Designing a minibinder for a Lokiarchaeota Longin domain protein

The target is the FUZ/MON1/HPS1 first Longin domain-containing protein from Candidatus Lokiarchaeota archaeon.

Target sequence: MNEINWIYIIDQSGANIFSYQNHVQGGGNGNLALLSHFLFALQSIAKTLKENEIRGVEIGNNRFFLCKEKMSNYLFILKTNRDADSLVIKPILQEVKEKFLEKFTGHFKLVIEDKIELLNAFREDVKVILKQKSNIQKFAETL

Starting binder sequence: DDDDEKDYLIIIRLKLDKNGELIALTIKVYREDGDTTEFYSEHVNDDDFDTLFDFAKIVFGDDDDDDDDDDDDAKSIKVIIYIN

Here is the predicted structure of the unmutated complex.
């Protein structure tokens, strides 16, 4: 899916749990750290304004879709370009979250070494989700 | 687009001069019942604005890297936040 730039999963402390990128944007780890600081600042502003959870952010040509998983408090982030269709992207983010939960329910307390194999398997699930949605999108456009 | 405005929309607008300094900051909150509320820099924590401003300028500086470009009216960075 060419519109999706990357998918991140961050725990409640801001630490990266999972990342998936179509392309490396020089200094990928630096971009994630900057993103985390940015999202925390936005959340702090929202809290000052008596708001709850941020579901999306748009700045420049970048659009971020966010979903917080209630049991783990993990934040699921999907970055697209500005023109991405939210009706297409939001279901993808939801499927990524659901696949993550399917794979990791009962395993959240495992040490990171035991999670690596699950994370690798989950990475393949994400590839399948993105491929299926791309095919469905192209198919709908030809009708 | 319109679906993202159902419950809540916050628009943060950062207006910068040619030197990259903040000239104006507005926060406009759009609620589902059509109410809007405006806030300005004096209503929000300085540390939060500095963090948001620094990040936005570094990462998304609207592609205007040419300071000699006669852009005296200032740059404008808009952050749109969707909340439910």
């Amino acid at each position: 899916m060419n519109e999706i730039n990357w998918i991140y999963i961050i725990d409640q402390s801001g630490a990266n749990i999972f990342s998936y990128q179509n392309h490396v944007q020089g200094g990928g780890n630096g971009n994630l750290a900057l993103l985390s600081h940015f999202l925390f600042a936005l959340q702090s502003i929202a809290k000052t304004l008596k708001e709850n959870e941020i579901r999306g952010v748009e700045i420049g040509n970048n659009r971020f879709f966010l979903c917080k998983e209630k049991m783990s408090n993990y934040l699921f982030i999907l970055k697209t370009n500005r023109d991405a269709d939210s009706l297409v992207i939001k279901p993808i983010l939801q499927e990524v979250k659901e696949k993550f939960l399917e794979k990791f329910t009962g395993h959240f307390k495992l040490v990171i070494e035991d999670k690596i194999e699950l994370l690798n398997a989950f990475r393949e699930d994400v590839k399948v989700i993105l491929k299926q949605k791309s095919n469905i999108q192209k198919f709908a456009e030809t009708l | 687009d319109d679906d993202d405005e159902k419950d809540y929309l916050i628009i943060i607008r950062l207006k910068l001069d040619k030197n990259g300094e903040l000239i104006a900051l507005t926060i406009k909150v759009y609620r589902e019942d059509g109410d809007t509320t405006e806030f300005y820099s004096e209503h929000v924590n300085d540390d939060d604005f500095d963090t948001l401003f620094d990040f936005a300028k570094i990462v998304f500086g609207d592609d205007d890297d040419d300071d000699d470009d006669d852009d005296d009216d200032a740059k404008s960075i808009k952050v749109i936040i969707y909340i439910n």

All structures and binding effects described here come from computation, not experiment.

With the starting binder as the baseline, what do the changes F39→Q, D48→H and V79→Y do?

Result: Predicted binding is weaker. In the baseline, strand residues F39 and V79 touch target L49 and I59, while helix residue D48 hydrogen-bonds to target S44. The variant cannot be placed reliably, so the responsible change is unknown.

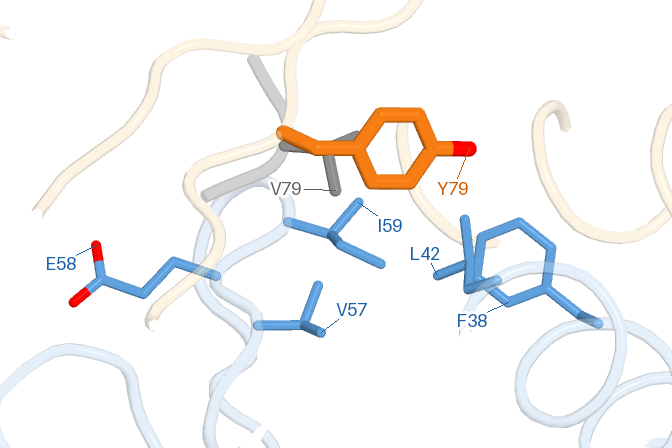
V79→Y near target F38, L42 and I59, with the old side chain gray, the new one orange and target residues blue. These views use one predicted model apiece and draw its polar contacts as dashes; the text follows the consensus of the predictions, so the two can differ.

How does the binder respond to D4→N and I80→V?

Result: Computed binding is essentially unchanged. Loop position 4 makes no lasting contact either way. On the fourth strand, valine loses isoleucine's side-chain contact with target E58 but keeps the backbone hydrogen bond, suggesting that the backbone matters more here.

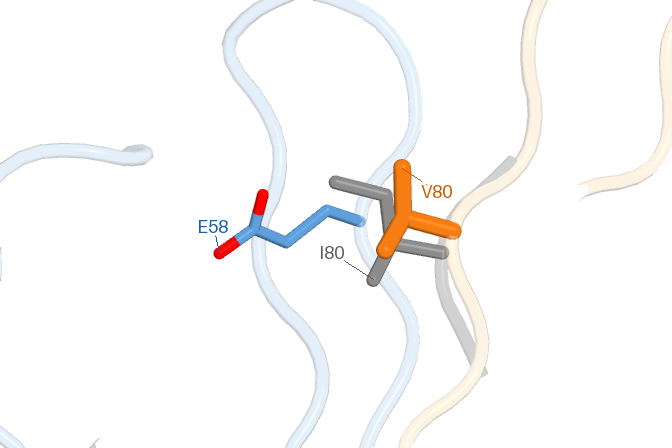
I80→V beside target E58.

What follows from F60→K and Y82→L?

Result: Computed binding goes down. Helix residue F60 has no stable target contact, whereas Y82 pairs its backbone with target R55 and G56, touches R63 and hydrogen-bonds to E58. With no dependable model of the variant complex, neither change can be singled out.

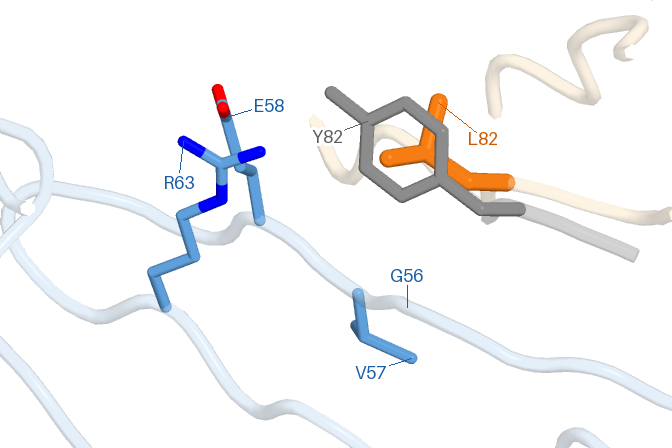
Y82→L near target G56, E58 and R63.

What is the effect of D1→E, T51→A and I83→Y?

Result: Predicted binding stays about level. Tyrosine at loop position 83 keeps target E51 and I54 and also reaches A46. Helix position 51 switches from target A41 to H37, and E1 stays free. Gains and losses elsewhere may cancel.

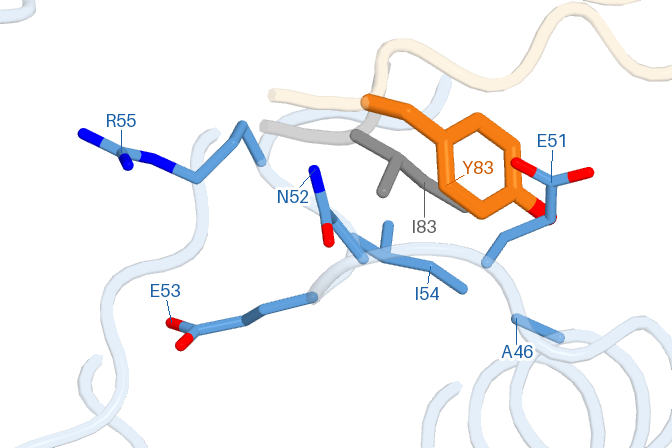
I83→Y among target A46, E51 and I54.

How does a variant with F55→L and V79→S fare?

Result: Its predicted binding is weaker. Baseline F55 lies against L34, L35 and F38 on the target helix, and V79 meets target I59. The new placement is uncertain, but a smaller side chain and a polar one plausibly cover this hydrophobic surface less well.

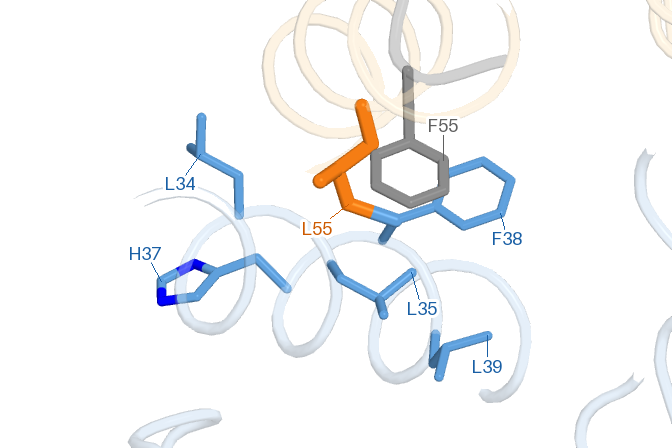
F55→L beside target L34, L35 and F38.

What happens with V44→F, F55→Y and V79→I?

Result: Computed binding goes up, and this variant becomes the baseline. Isoleucine, one carbon larger than valine, keeps target I59 and adds F38 and L42. Y55 retains target L34 and F38, gives up L35 and hydrogen-bonds to H37. Loop position 44 loses its contact with target I45. Fuller hydrophobic packing at 79 is a plausible cause, though no change is tested alone.

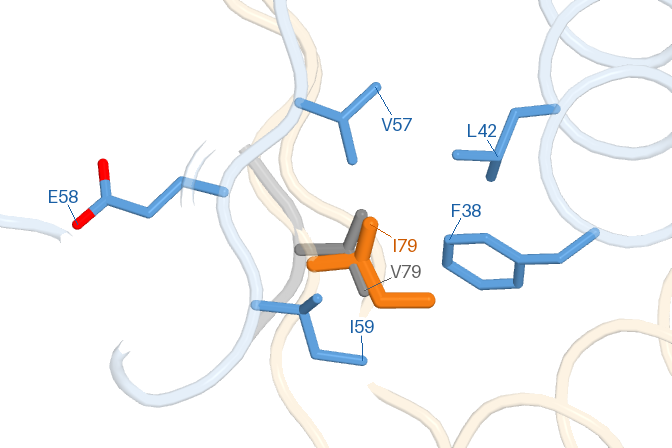
V79→I near target F38, L42 and I59.

Where do Y8→K, Y55→D and I79→L take the design?

Result: Predicted binding weakens. Loop residue K8 gains a salt bridge to target E51, and L79 keeps isoleucine's partners. D55 still hydrogen-bonds to target H37 but loses L34, and binder D48 loses its bond to target S44. Replacing a ring with a charge beside hydrophobic residues is a likely cost.

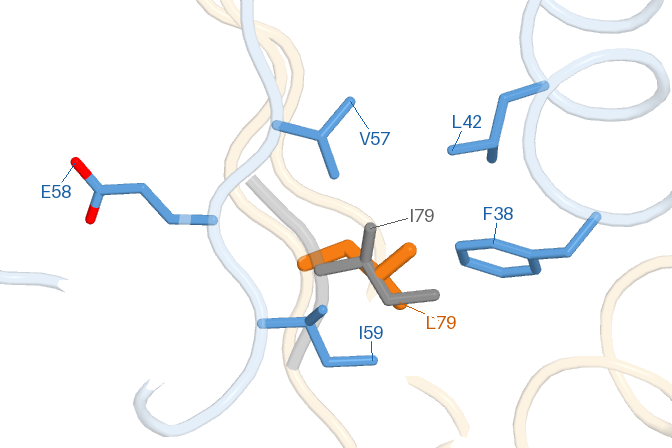
I79→L near target F38, L42 and I59.

What comes of D62→N and I80→L?

Result: Computed binding hardly moves. Helix position 62 has no persistent target contact. Like valine earlier, L80 drops the side-chain contact with target E58 while preserving the backbone bond.

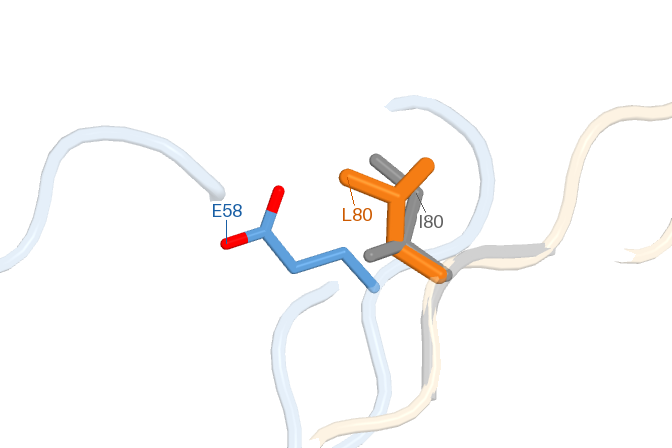
I80→L beside target E58.

What do A56→E, D65→E and I83→V do together?

Result: Predicted binding is much weaker. In the baseline, helix residue A56 grazes target I59, loop residue D65 is free, and I83 touches target N52 and I54. No reliable complex emerges. A charge close to hydrophobic I59 could be responsible, but that is an inference.

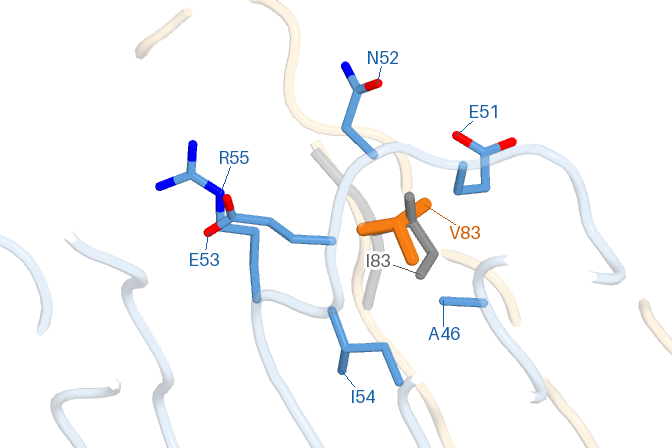
I83→V near target N52 and I54.

How does the design fare with D3→E and V29→E?

Result: Computed binding holds roughly steady. V29, on the second strand, only brushes target L49 and E51, so little is lost when glutamate makes no lasting contact. Loop position 3 remains unengaged.

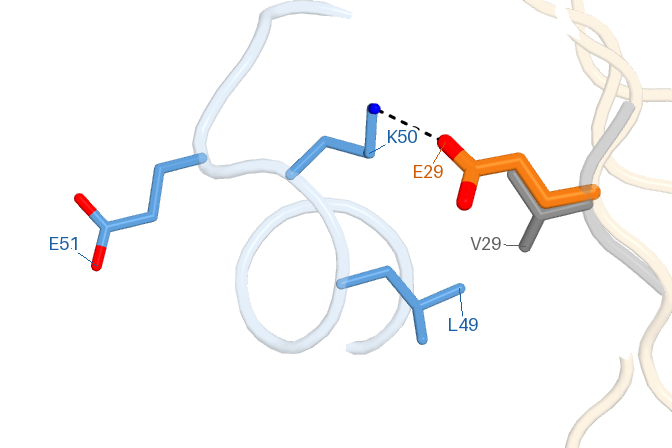
V29→E near target L49 and E51.

What is the outcome of D48→T, Y82→S and I83→K?

Result: Computed binding goes down. The changes remove the aspartate bonded to target S44, the ring against target G56 and R63, and the hydrophobic side chain beside target I54. Any of these could matter, and the variant's placement is too uncertain to say which.

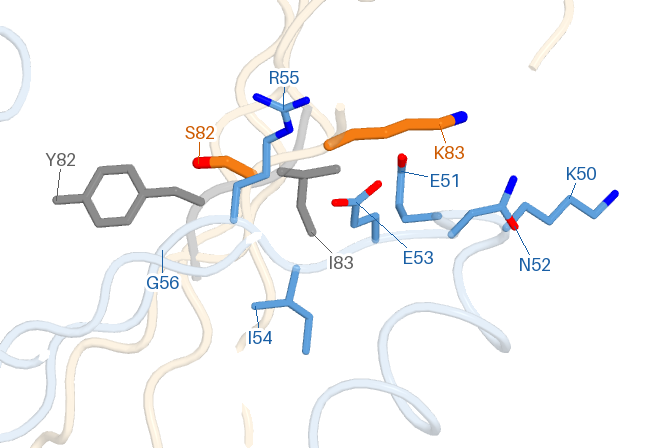
Y82→S and I83→K near target E51, I54, R55 and G56.

What happens with F39→Y, F49→I and Y82→L?

Result: Predicted binding is stronger, giving a new baseline. Y39 reaches target L49, which F39 had stopped touching. Helix position 49 releases target I45, while binder F44 settles against target I45, T48 and L49. L82 keeps the backbone bonds to target R55 and G56 but loses E58 and R63, and binder Y55 loses target H37. Those lost contacts appear dispensable, and the earlier setback with Y82→L may reflect F60→K or the different baseline.

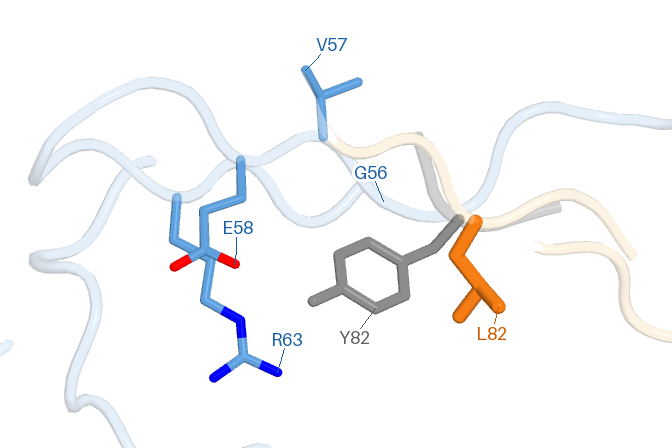
Y82→L near target G56, E58 and R63.

How do D48→T and D65→Y affect the design?

Result: Predicted binding is weaker. T48 keeps target I45 but loses A41 and the hydrogen bond to S44, and binder F44 loses its target contacts. Y65 makes no stable contact. Every variant replacing D48 has done worse, suggesting that its bond helps seat the helix, though other changes always came along.

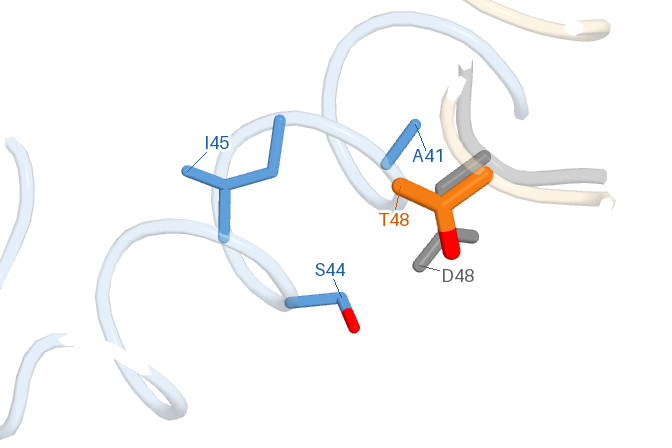
D48→T beside target A41, S44 and I45.

What is the effect of Y8→K and T51→D?

Result: Computed binding goes up, and both changes join the baseline. Y8 only skims target N52, whereas positively charged K8 forms a salt bridge with target E51. Binder D51 stays against target H37 and leaves A41. The same salt bridge appeared in an earlier, poorer variant, where the accompanying changes may have masked a benefit.

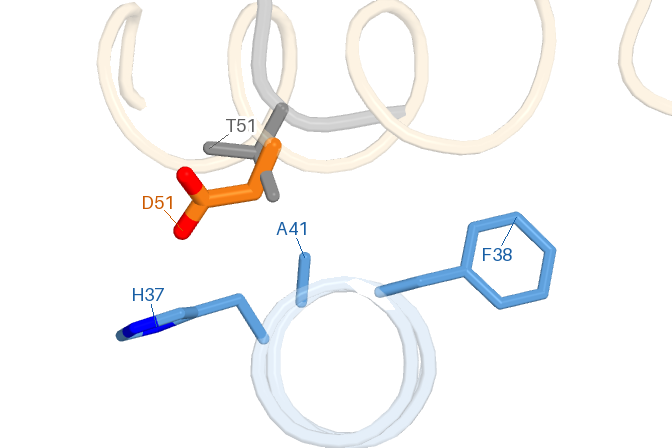
T51→D near target H37 and A41.

What follows from Y39→K, I80→K and I83→V?

Result: Predicted binding is about the same. K39 mostly loses target L49, but binder V29 picks it up. K80 keeps the backbone bond and lies along target E58, and V83 retains target E51 and I54. Valine is tolerated here, which points away from it as the cause of the earlier large drop.

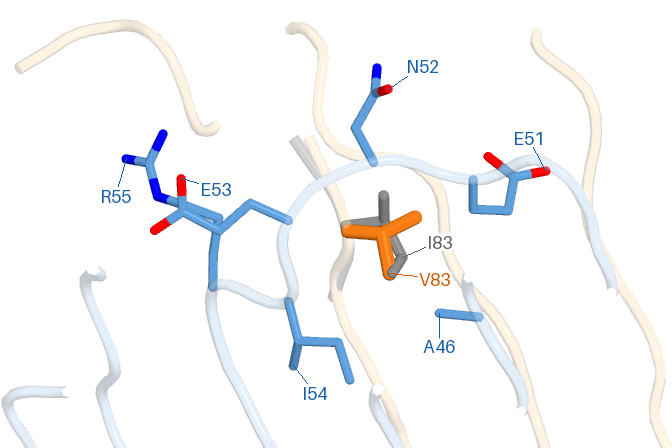
I83→V near target E51 and I54.

How does the binder respond to V29→H and I83→L?

Result: Predicted binding strengthens, and this variant becomes the baseline. Where valine made only glancing contact, H29 rests against target L49 and E51 and hydrogen-bonds to E51. L83 keeps target E51 and I54 but leaves N52. Binder I10 gains target A46 and L49, and binder I27 gains I45. Histidine's flat, polar ring seems suited to this mixed surface, though leucine may share the credit.

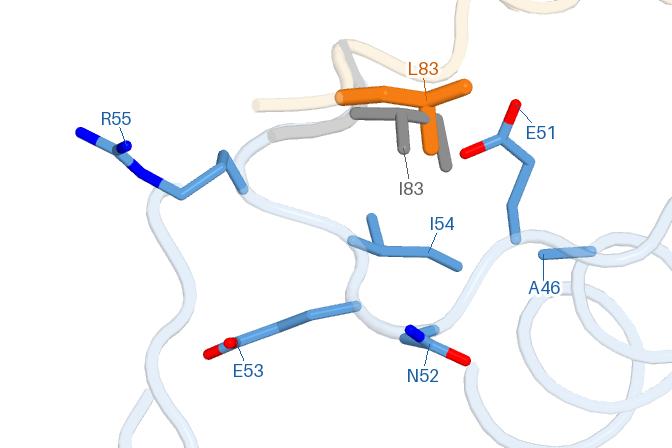
I83→L near target A46, E51 and I54.

This last baseline is the best design overall, with a confidently modelled interface and far stronger predicted binding than the start. It carries Y8→K, V29→H, F39→Y, V44→F, F49→I, T51→D, F55→Y, V79→I, Y82→L and I83→L.

Final binder sequence: DDDDEKDKLIIIRLKLDKNGELIALTIKHYREDGDTTEYYSEHFNDDDIDDLFDYAKIVFGDDDDDDDDDDDDAKSIKIIILLN

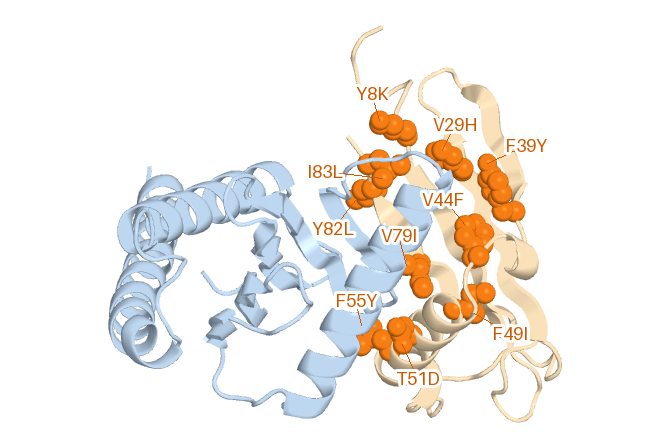
The final complex, with the target pale blue, the binder pale orange and side chains that differ from the start as orange spheres.

The predictions favor broad hydrophobic coverage of this target. That means an aromatic ring at binder 55 against target L34, L35 and F38, and aliphatic side chains at binder 52, 79 and 81 over target F38, L42, I54 and I59. Binder I10, I27, Y39 and F44 cover the patch around target I45 and L49, while a hydrophobic residue at 83 meets target I54.

They also favor backbone pairing of binder 80 and 82 with the target strand at R55, G56 and E58, with considerable side-chain freedom at 80. The preferred polar partners are aspartate at binder 48 for target S44, and lysine at 8 and histidine at 29 for target E51.

Predicted binding is weaker in variants that replace binder D48, remove the ring at 55, put a charge at 56 or 60, or place serine or tyrosine at 79. These are changes to avoid, with the caution that each was tested only in combination.